The target is a STAS/SEC14 domain-containing protein from Desulfomonile tiedjei, or possibly one domain of it. Its binding site is a mostly helical surface rich in tryptophan and phenylalanine.

Target sequence: MIEILDRSEGNILAVRAINKLTEEDYENVLIPKLEALIQTHGSARFLFFMDKDFGGWTSGGFWDYAKFGTKHQNDFDKVAAVGGPKWLEQWMKFKSYFVRAQIKTFPVESLEEAWTWIKS

Starting 68-residue minibinder: SKKEELERIIRELEEADEDDEKFKELLRQAYMLITEIIASGEDDEFLEEALSELLKFAKKYKKRKKKQ

Folding the sequences together gives this model.
């Protein structure tokens, strides 16, 4: 489930991930909002907060996340991942070699640092 | 399987010259495969080991581009 954070502004979409992220979360919430920001501003910035109640993805949810990133591989300026499992940090770092976006990972306690970075 | 195919690509990366365009293409194939494997629900231990290997190769490639 996705909670849109009130600090979202301009071309920045910030969300808190709660429990599992599903195809429905991507198709009904994330994709429409991110595509609208890309259309309006030419690019988007995405902050993804995985707090302690985050439970990962369904298989379909992760696949939608990956397909969307590939479709828009040049449409993001900055992506911040806050929290999450070690393999995701590694995958985001590996992904950063293939996309134009600056990608940065932060420990779960560093949400304010992530905010400062995503706005800079 | 996709896991076996990724392991083959990692072996090819170990033997390839990082100045070669083949090395870049192998990295791209590895990225697509590991993403598919993650989506199919592999365990954290396999993912951490595979991604650690792939990160070493990606860093090698980027360092050489920077020096050219």

Binder helix 2 runs across target Ser59, Phe62, Trp63, Trp91 and Phe98, while helix 3 follows the target helix from Lys86 to Tyr97. All structures and effects described here come from calculations on the interface, not from experiments. Each mutant is made from the best binder so far, called the template, and compared with it.

## Mutant 1: positions 34 and 59

The edit p.Ile34Met replaces a helix 2 residue resting on target Phe94, and p.Lys59Glu a helix 3 residue that grazes target Tyr97. The pair is predicted to be helpful and becomes the template. Met34 lies against target Trp91, and Glu59 hydrogen-bonds to Tyr97. Binder Ala39 gains target Phe62, although Thr35 loses its hydrogen bond to Trp91. Either methionine's flexible reach or the new polar bond could explain the gain.

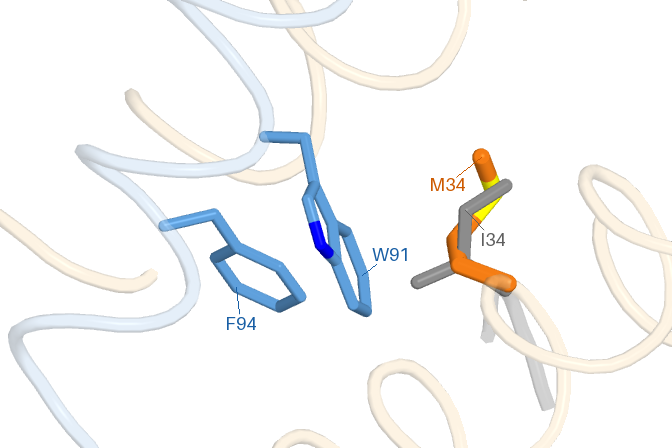
The p.Ile34Met edit beside target Trp91 and Phe94, with the old side chain gray, the new one orange and target residues blue. Each close-up shows one of several predicted models, with close polar atoms joined by dashes; some don't hold up in repeat predictions, and the text doesn't count them.

## Mutant 2: positions 28 and 58

Here p.Arg28Phe changes a residue that skims target Phe98, and p.Ala58Tyr one that sits against target Phe94 and Tyr97. The calculation disfavors the pair. Both new rings pack against those same partners, but binder Leu51 loses Phe94 and binder Lys62 loses Tyr97. The bulky tyrosine may displace its neighbors.

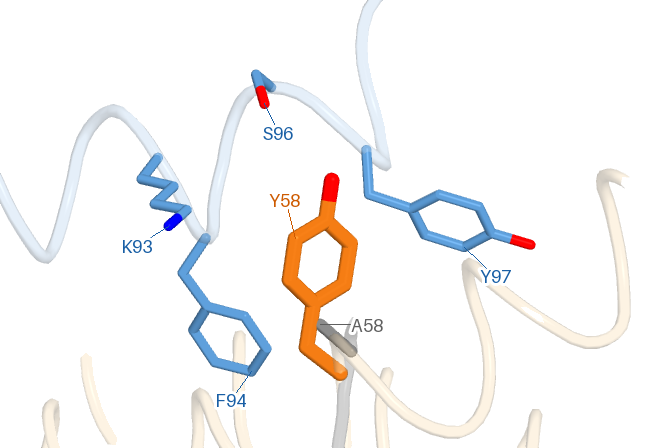
The p.Ala58Tyr edit with target Lys93, Phe94, Ser96 and Tyr97.

## Mutant 3: positions 34 and 39

The reversion p.Met34Ile, at the contact with target Trp91, accompanies p.Ala39Leu. Ala39 touches target Phe62 and Trp63 and makes a backbone hydrogen bond to target Ser59. The predicted effect is strongly negative. Leu39 keeps the aromatic contacts without the hydrogen bond, Ile34 hardly reaches Trp91, and binder Thr35 and Glu36 leave Trp63. Leucine may prop this end of the helix away.

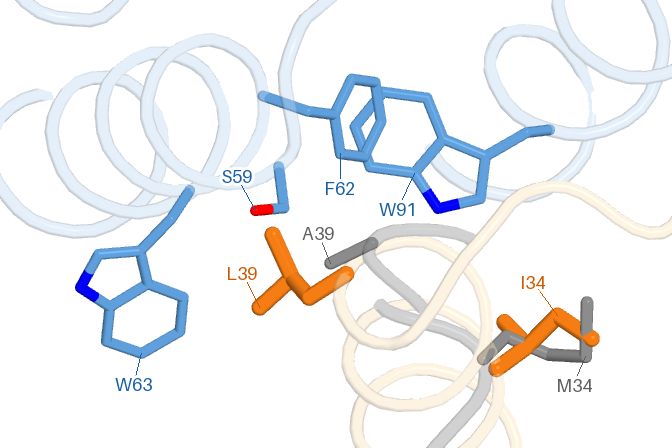
The p.Ala39Leu and p.Met34Ile edits with target Ser59, Phe62, Trp63 and Trp91.

## Mutant 4: positions 51 and 55

Two helix 3 leucines change through p.Leu51Ile and p.Leu55His. Both contact target Gln90 and Phe94; Leu51 also meets target Trp87 and Trp91, and Leu55 target Lys93. This mutant is predicted to be very harmful. Ile51 retains only Gln90 and Trp91, His55 just brushes Phe94, and binder Glu48 loses its backbone hydrogen bond to Gln90. Thinner hydrophobic cover over Phe94 is a likely cause.

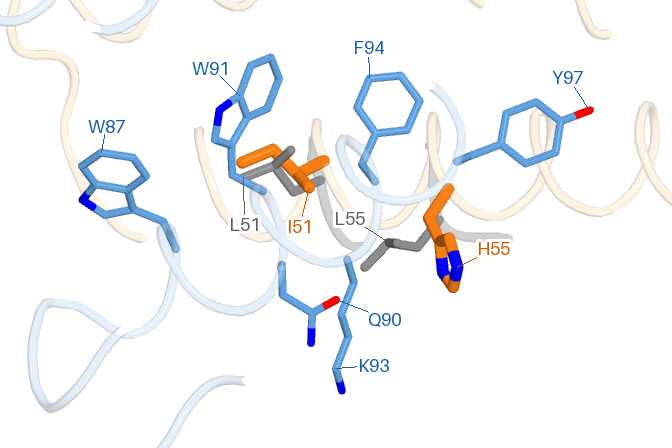
The p.Leu51Ile and p.Leu55His edits facing target Trp87, Gln90, Trp91, Lys93 and Phe94.

## Mutant 5: positions 22, 28, 44 and 52

This mutant combines p.Lys22Arg, p.Arg28Glu, p.Asp44Pro and p.Ser52Asp. Asp44 packs against and hydrogen-bonds to target Trp87, Arg28 and Ser52 graze target Phe98 and Gln90 respectively, and Lys22 has no lasting contact. The set is predicted to be harmless but brings no gain, so the template stays. Pro44 nearly loses Trp87, while Glu28 settles on Phe98 and binder Glu48 on Gln90. These changes may cancel out.

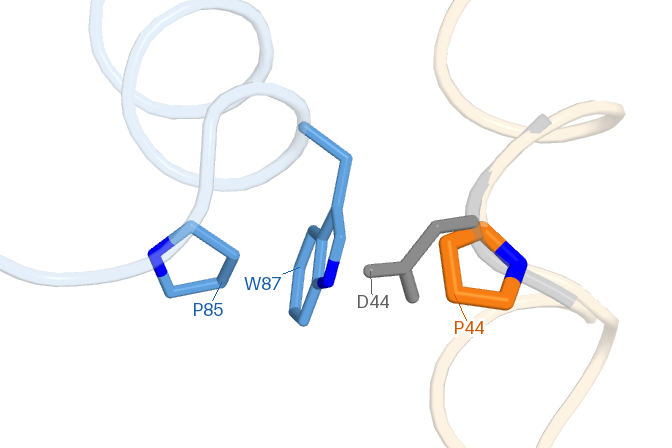
The p.Asp44Pro edit near target Pro85 and Trp87.

## Mutant 6: positions 30 and 38

In helix 2, p.Ala30Ile alters a marginal contact with target Phe94, and p.Ile38Asn a side chain nestled among target Phe62, Trp87 and Trp91. The mutant is heavily disfavored by the calculation. Asn38 finds no stable partner and the binder shifts, with Ile30 reaching Trp91 but binder Tyr31 leaving target Phe94 and Phe98. A polar amide probably suits this aromatic cluster poorly.

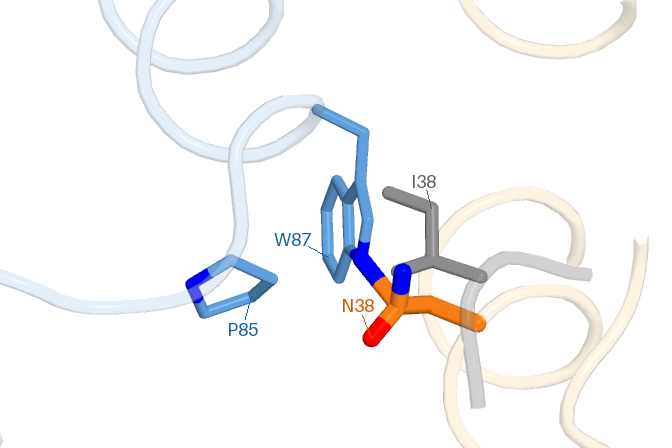
The p.Ile38Asn edit near target Pro85 and Trp87, with the old binder overlaid on the new pose.

## Mutant 7: positions 30 and 36

Next, p.Ala30Met lengthens the residue skimming target Phe94, and p.Glu36Gln neutralizes one lying on target Trp63. A large negative effect is predicted. Gln36 keeps Trp63, while Met30 makes no lasting contact. Binder Leu51 loses Phe94, though binder Glu59 gains a salt bridge to target Lys93. These modest changes do not explain so large a drop.

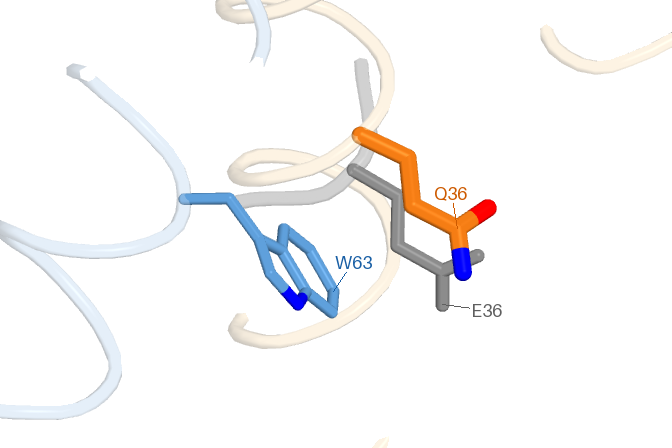
The p.Glu36Gln edit against target Trp63.

## Mutant 8: positions 35 and 55

The edits are p.Thr35Ile, where threonine touches target Phe62 and Trp63, and p.Leu55Ile, where leucine touches target Gln90, Lys93 and Phe94. The calculation favors this mutant, making it the template. Both isoleucines keep those partners, and Ile35 adds target Ala66 and Trp91. Binder Glu59 also packs against target Tyr97 and forms a salt bridge with Lys93. Trading a hydroxyl for hydrocarbon among aromatic rings plausibly helps, although neither edit is tested alone.

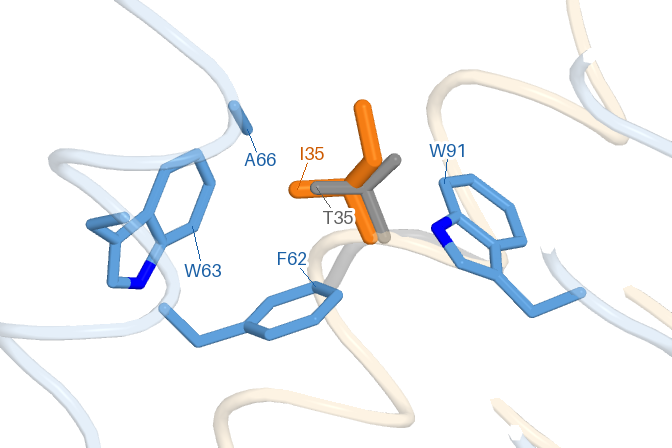
The p.Thr35Ile edit among target Phe62, Trp63, Ala66 and Trp91.

## Mutant 9: positions 31 and 51

With p.Tyr31Met and p.Leu51Trp, two residues sharing target Trp91 and Phe94 change together. Tyr31 also covers target Lys95 and Phe98, and Leu51 target Trp87 and Gln90. The pair is predicted to be severely harmful. Met31 gives up Lys95 and Phe98, and Trp51 gives up Trp87. Binder Met34 and Ile38 leave Trp91, and Ala39 loses its hydrogen bond, suggesting that the large indole crowds out helix 2.

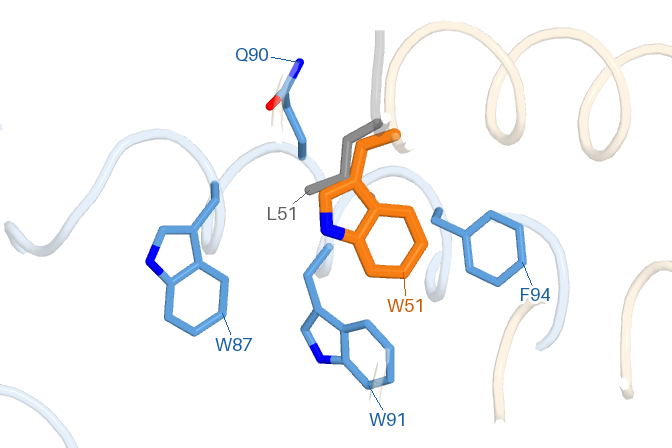
The p.Leu51Trp edit with target Trp87, Gln90, Trp91 and Phe94.

## Mutant 10: positions 7, 28, 44 and 64

This mutant carries p.Glu7Gln, p.Arg28Ile, p.Asp44Pro and p.Arg64Trp. Glu7 and Arg64 lack steady target partners, Arg28 grazes target Phe98, and Asp44 hydrogen-bonds to target Trp87. The predicted effect is positive, and all four edits enter the template. Pro44 rests on Trp87 without the hydrogen bond, and the others add no contacts. Proline may steady the start of helix 3, but it also appears in the neutral mutant 5, so the cause remains unclear.

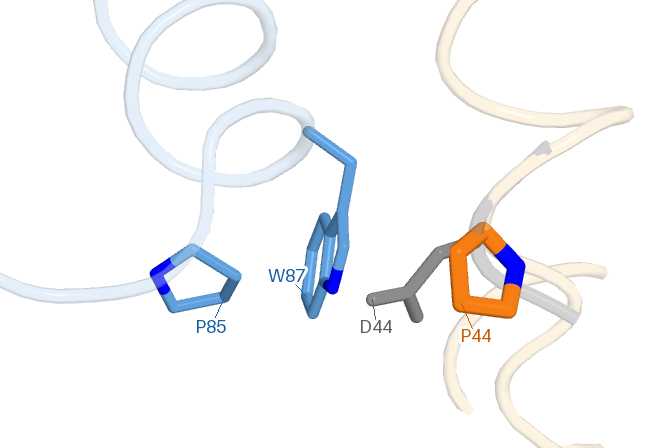
The p.Asp44Pro edit beside target Pro85 and Trp87.

## Mutant 11: positions 27, 34, 35 and 36

Helix 2 receives p.Leu27Asp, p.Met34Arg, p.Ile35Gln and p.Glu36Leu. Between them, the old residues cover target Phe62, Trp63, Ala66, Trp91 and Phe98. The calculation strongly disfavors the set. The binder cannot be placed reliably, so its contacts are unknown. Burying charged and polar groups against aromatic rings is probably too costly.

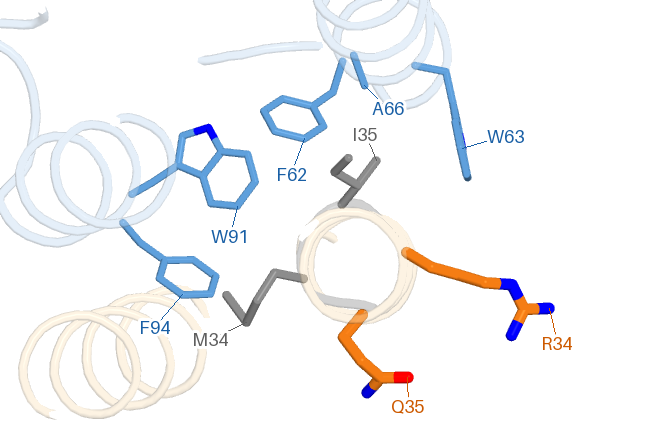
The p.Ile35Gln and p.Met34Arg edits overlaid on the earlier pose, with target Phe62, Trp63, Ala66, Trp91 and Phe94.

## Mutant 12: positions 35, 42, 48 and 51

Here p.Ile35Leu joins p.Glu42Gln, p.Glu48Asp and p.Leu51Phe. Ile35 and Leu51 both border target Trp91, loop residue Glu42 touches target Trp87, and Glu48 spans target Lys86, Trp87 and Gln90. Together they are predicted to be very harmful. Leu35 and Phe51 keep their predecessors' partners, but Gln42 disengages, Asp48 holds only Lys86, and binder Met34 leaves Trp91. Aspartate's shorter reach may account for part of the loss.

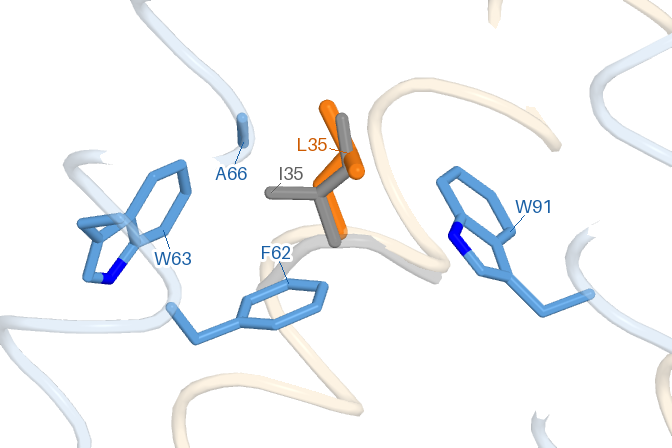
The p.Ile35Leu edit among target Phe62, Trp63, Ala66 and Trp91.

## Mutant 13: positions 36 and 39

Both p.Glu36Tyr and p.Ala39Ile enlarge residues lying on target Trp63, with Ala39 also meeting target Ser59 and Phe62. The predicted effect is negative. Tyr36 scarcely reaches Trp63, whereas Ile39 preserves alanine's contacts, hydrogen bond included, and adds packing against Ser59. Crowding is possible, but the contacts give no clear explanation.

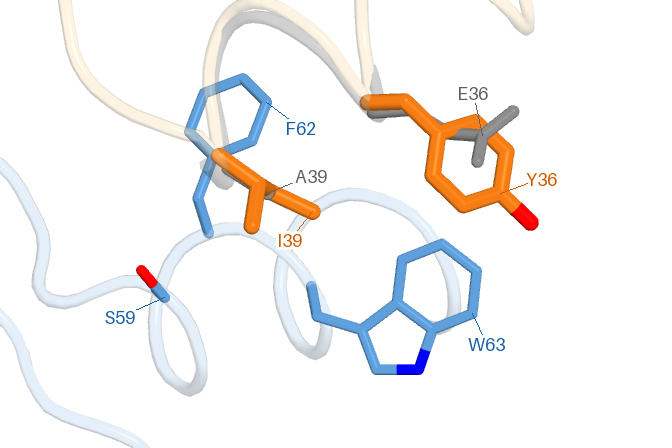
The p.Ala39Ile and p.Glu36Tyr edits with target Ser59, Phe62 and Trp63.

## Mutant 14: positions 15 and 19

The edits p.Glu15Ser, in helix 1, and p.Asp19Glu, in the following loop, affect residues outside the interface. They are predicted to be harmless, and the template is unchanged. Neither new residue engages the target, which probably explains the neutral result.

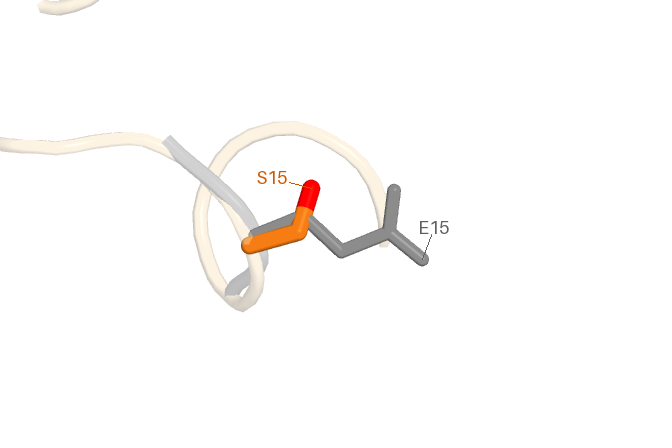
The p.Glu15Ser edit, with no target residue near enough to draw.

## Mutant 15: positions 22 and 36

This mutant pairs p.Lys22Arg, off the interface, with p.Glu36Ala, at a contact with target Trp63. The calculation neither favors nor disfavors it, and it is not kept. Ala36 still meets Trp63, suggesting that this contact does not need the carboxylate.

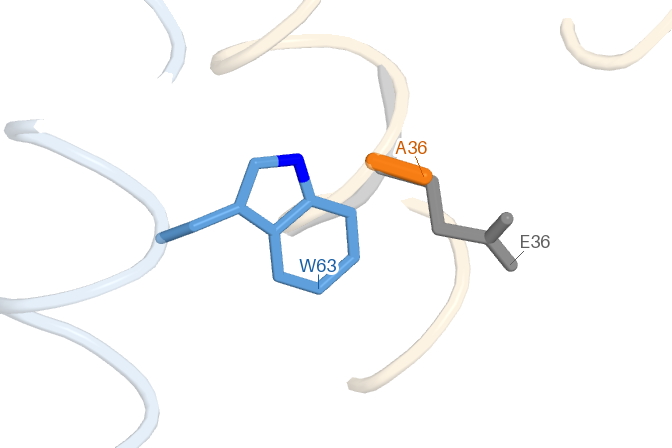
The p.Glu36Ala edit beside target Trp63.

## Mutant 16: positions 31, 39, 51 and 52

The edits are p.Tyr31Phe, p.Ala39Trp, p.Leu51Phe and p.Ser52Ala. Tyr31 and Leu51 share target Trp91 and Phe94, Ala39 sits by target Ser59, Phe62 and Trp63, and Ser52 grazes target Gln90. The predicted effect is sharply negative. No trustworthy binding arrangement emerges. Tryptophan may simply not fit in alanine's space, though the other edits could contribute.

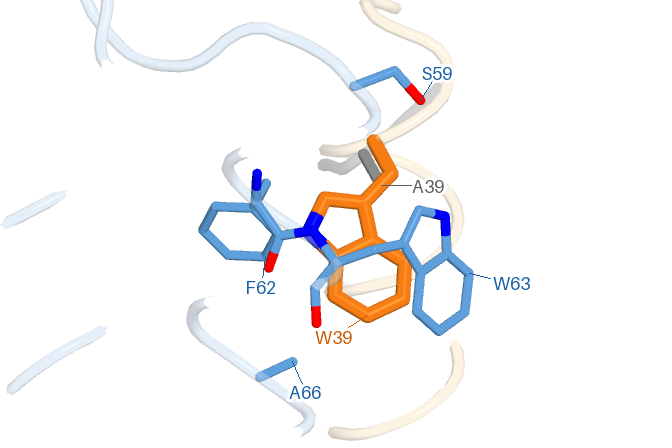
The p.Ala39Trp edit overlaid on the earlier pose, with target Ser59, Phe62, Trp63 and Ala66.

## Mutant 17: positions 23 and 36

Now p.Glu36Ala, facing target Trp63, comes with p.Phe23Tyr, at a residue lacking a steady target partner. The predicted effect is neutral, so the template stands. Tyr23 stays uninvolved and Ala36 keeps Trp63, again implying that a methyl group suffices there.

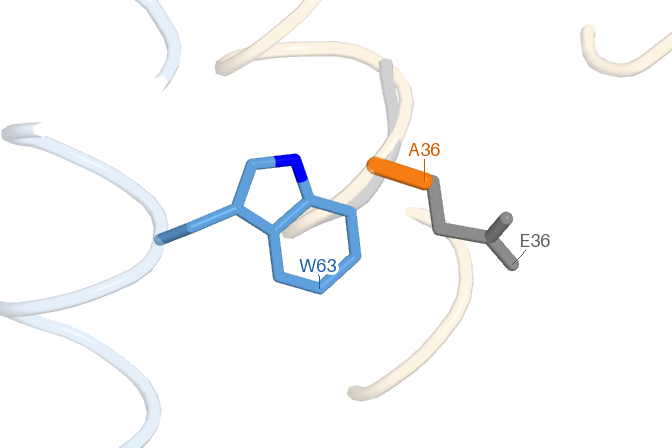
The p.Glu36Ala edit next to target Trp63.

## Mutant 18: positions 27, 38, 39 and 55

This mutant brings together p.Leu27Met, p.Ile38Phe, p.Ala39Tyr and p.Ile55Thr. Leu27 touches target Phe98, Ile38 and Ala39 share target Phe62, and Ile55 lies along target Gln90, Lys93 and Phe94. It is strongly disfavored by the calculation. The binder's placement is too uncertain to assign contacts. Adjacent rings may overfill the space around Phe62, while threonine offers Phe94 less hydrophobic surface.

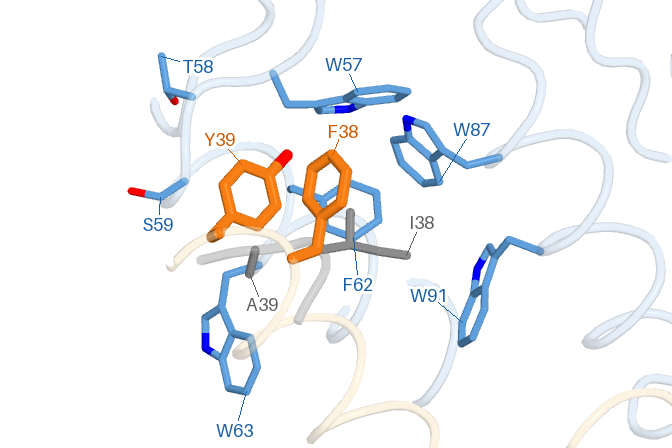
The p.Ala39Tyr and p.Ile38Phe edits with target residues including Ser59, Phe62, Trp63, Trp87 and Trp91.

## Mutant 19: positions 27, 30, 36 and 62

The edits p.Leu27Phe, p.Ala30Leu, p.Glu36Asp and p.Lys62Ile replace residues touching target Phe98, Phe94 (faintly), Trp63 and Tyr97, respectively. The combination is predicted to be highly harmful. Phe27 reaches both Phe94 and Phe98, but Leu30 has no stable partner, and Asp36 and Ile62 make only glancing contacts. Binder Tyr31 loses target Lys95 and Phe98, and Ile35 loses target Trp91. The new ring may compete with Tyr31 for space.

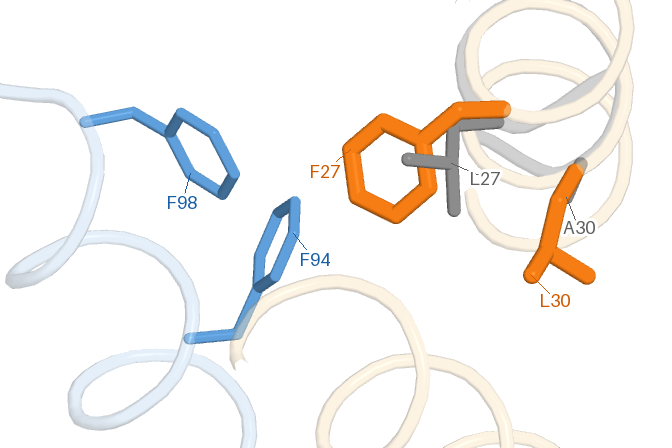
The p.Leu27Phe and p.Ala30Leu edits near target Phe94 and Phe98, with the old binder overlaid on the new pose.

## The resulting design

The best design is mutant 10, which carries p.Glu7Gln, p.Arg28Ile, p.Ile34Met, p.Thr35Ile, p.Asp44Pro, p.Leu55Ile, p.Lys59Glu and p.Arg64Trp. The calculation favors it over the start by a wide margin and predicts its interface with confidence.

Final sequence: SKKEELQRIIRELEEADEDDEKFKELLIQAYMLMIEIIASGEDPEFLEEALSELIKFAEKYKKWKKKQ

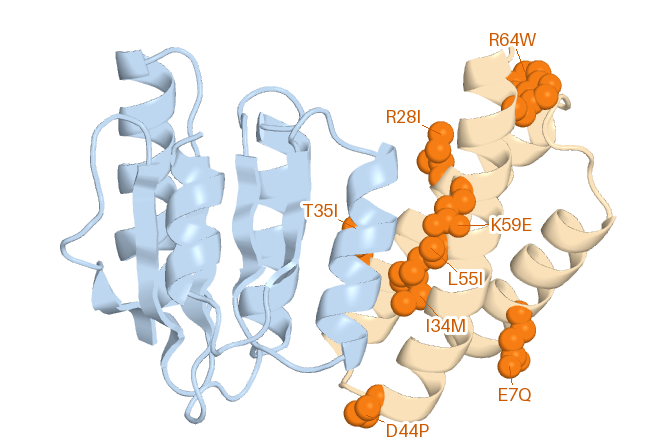
The final complex, with the target pale blue, the binder pale orange and side chains that differ from the start as orange spheres.

## What the target wants

The predictions favor medium-sized hydrophobic side chains fitted between the target's aromatic rings. On binder helix 2, Met34, Ile35 and Ile38 converge on target Trp91, Tyr31 stretches from there to target Phe98, and Leu27 adds cover on Phe98. The small Ala39 sits against target Phe62 and Trp63, with a backbone hydrogen bond to target Ser59.

On binder helix 3, Leu51, Leu54, Ile55 and Ala58 cover target Phe94, while Pro44 and Leu47 meet target Trp87. Long polar residues suit the rim, where binder Glu48 makes a backbone hydrogen bond to target Gln90 and binder Glu59 hydrogen-bonds to target Tyr97. Binder position 36 accepts glutamate or alanine.

Because edits always come in groups, the warnings are inferences. The predictions favor keeping binder positions 30, 39 and 58 small, and retaining Tyr31, Leu51 and the full length of Glu48. They argue against polar or charged replacements at positions 27, 34, 35, 38 and 55, and against adding aromatic rings to the middle of the interface.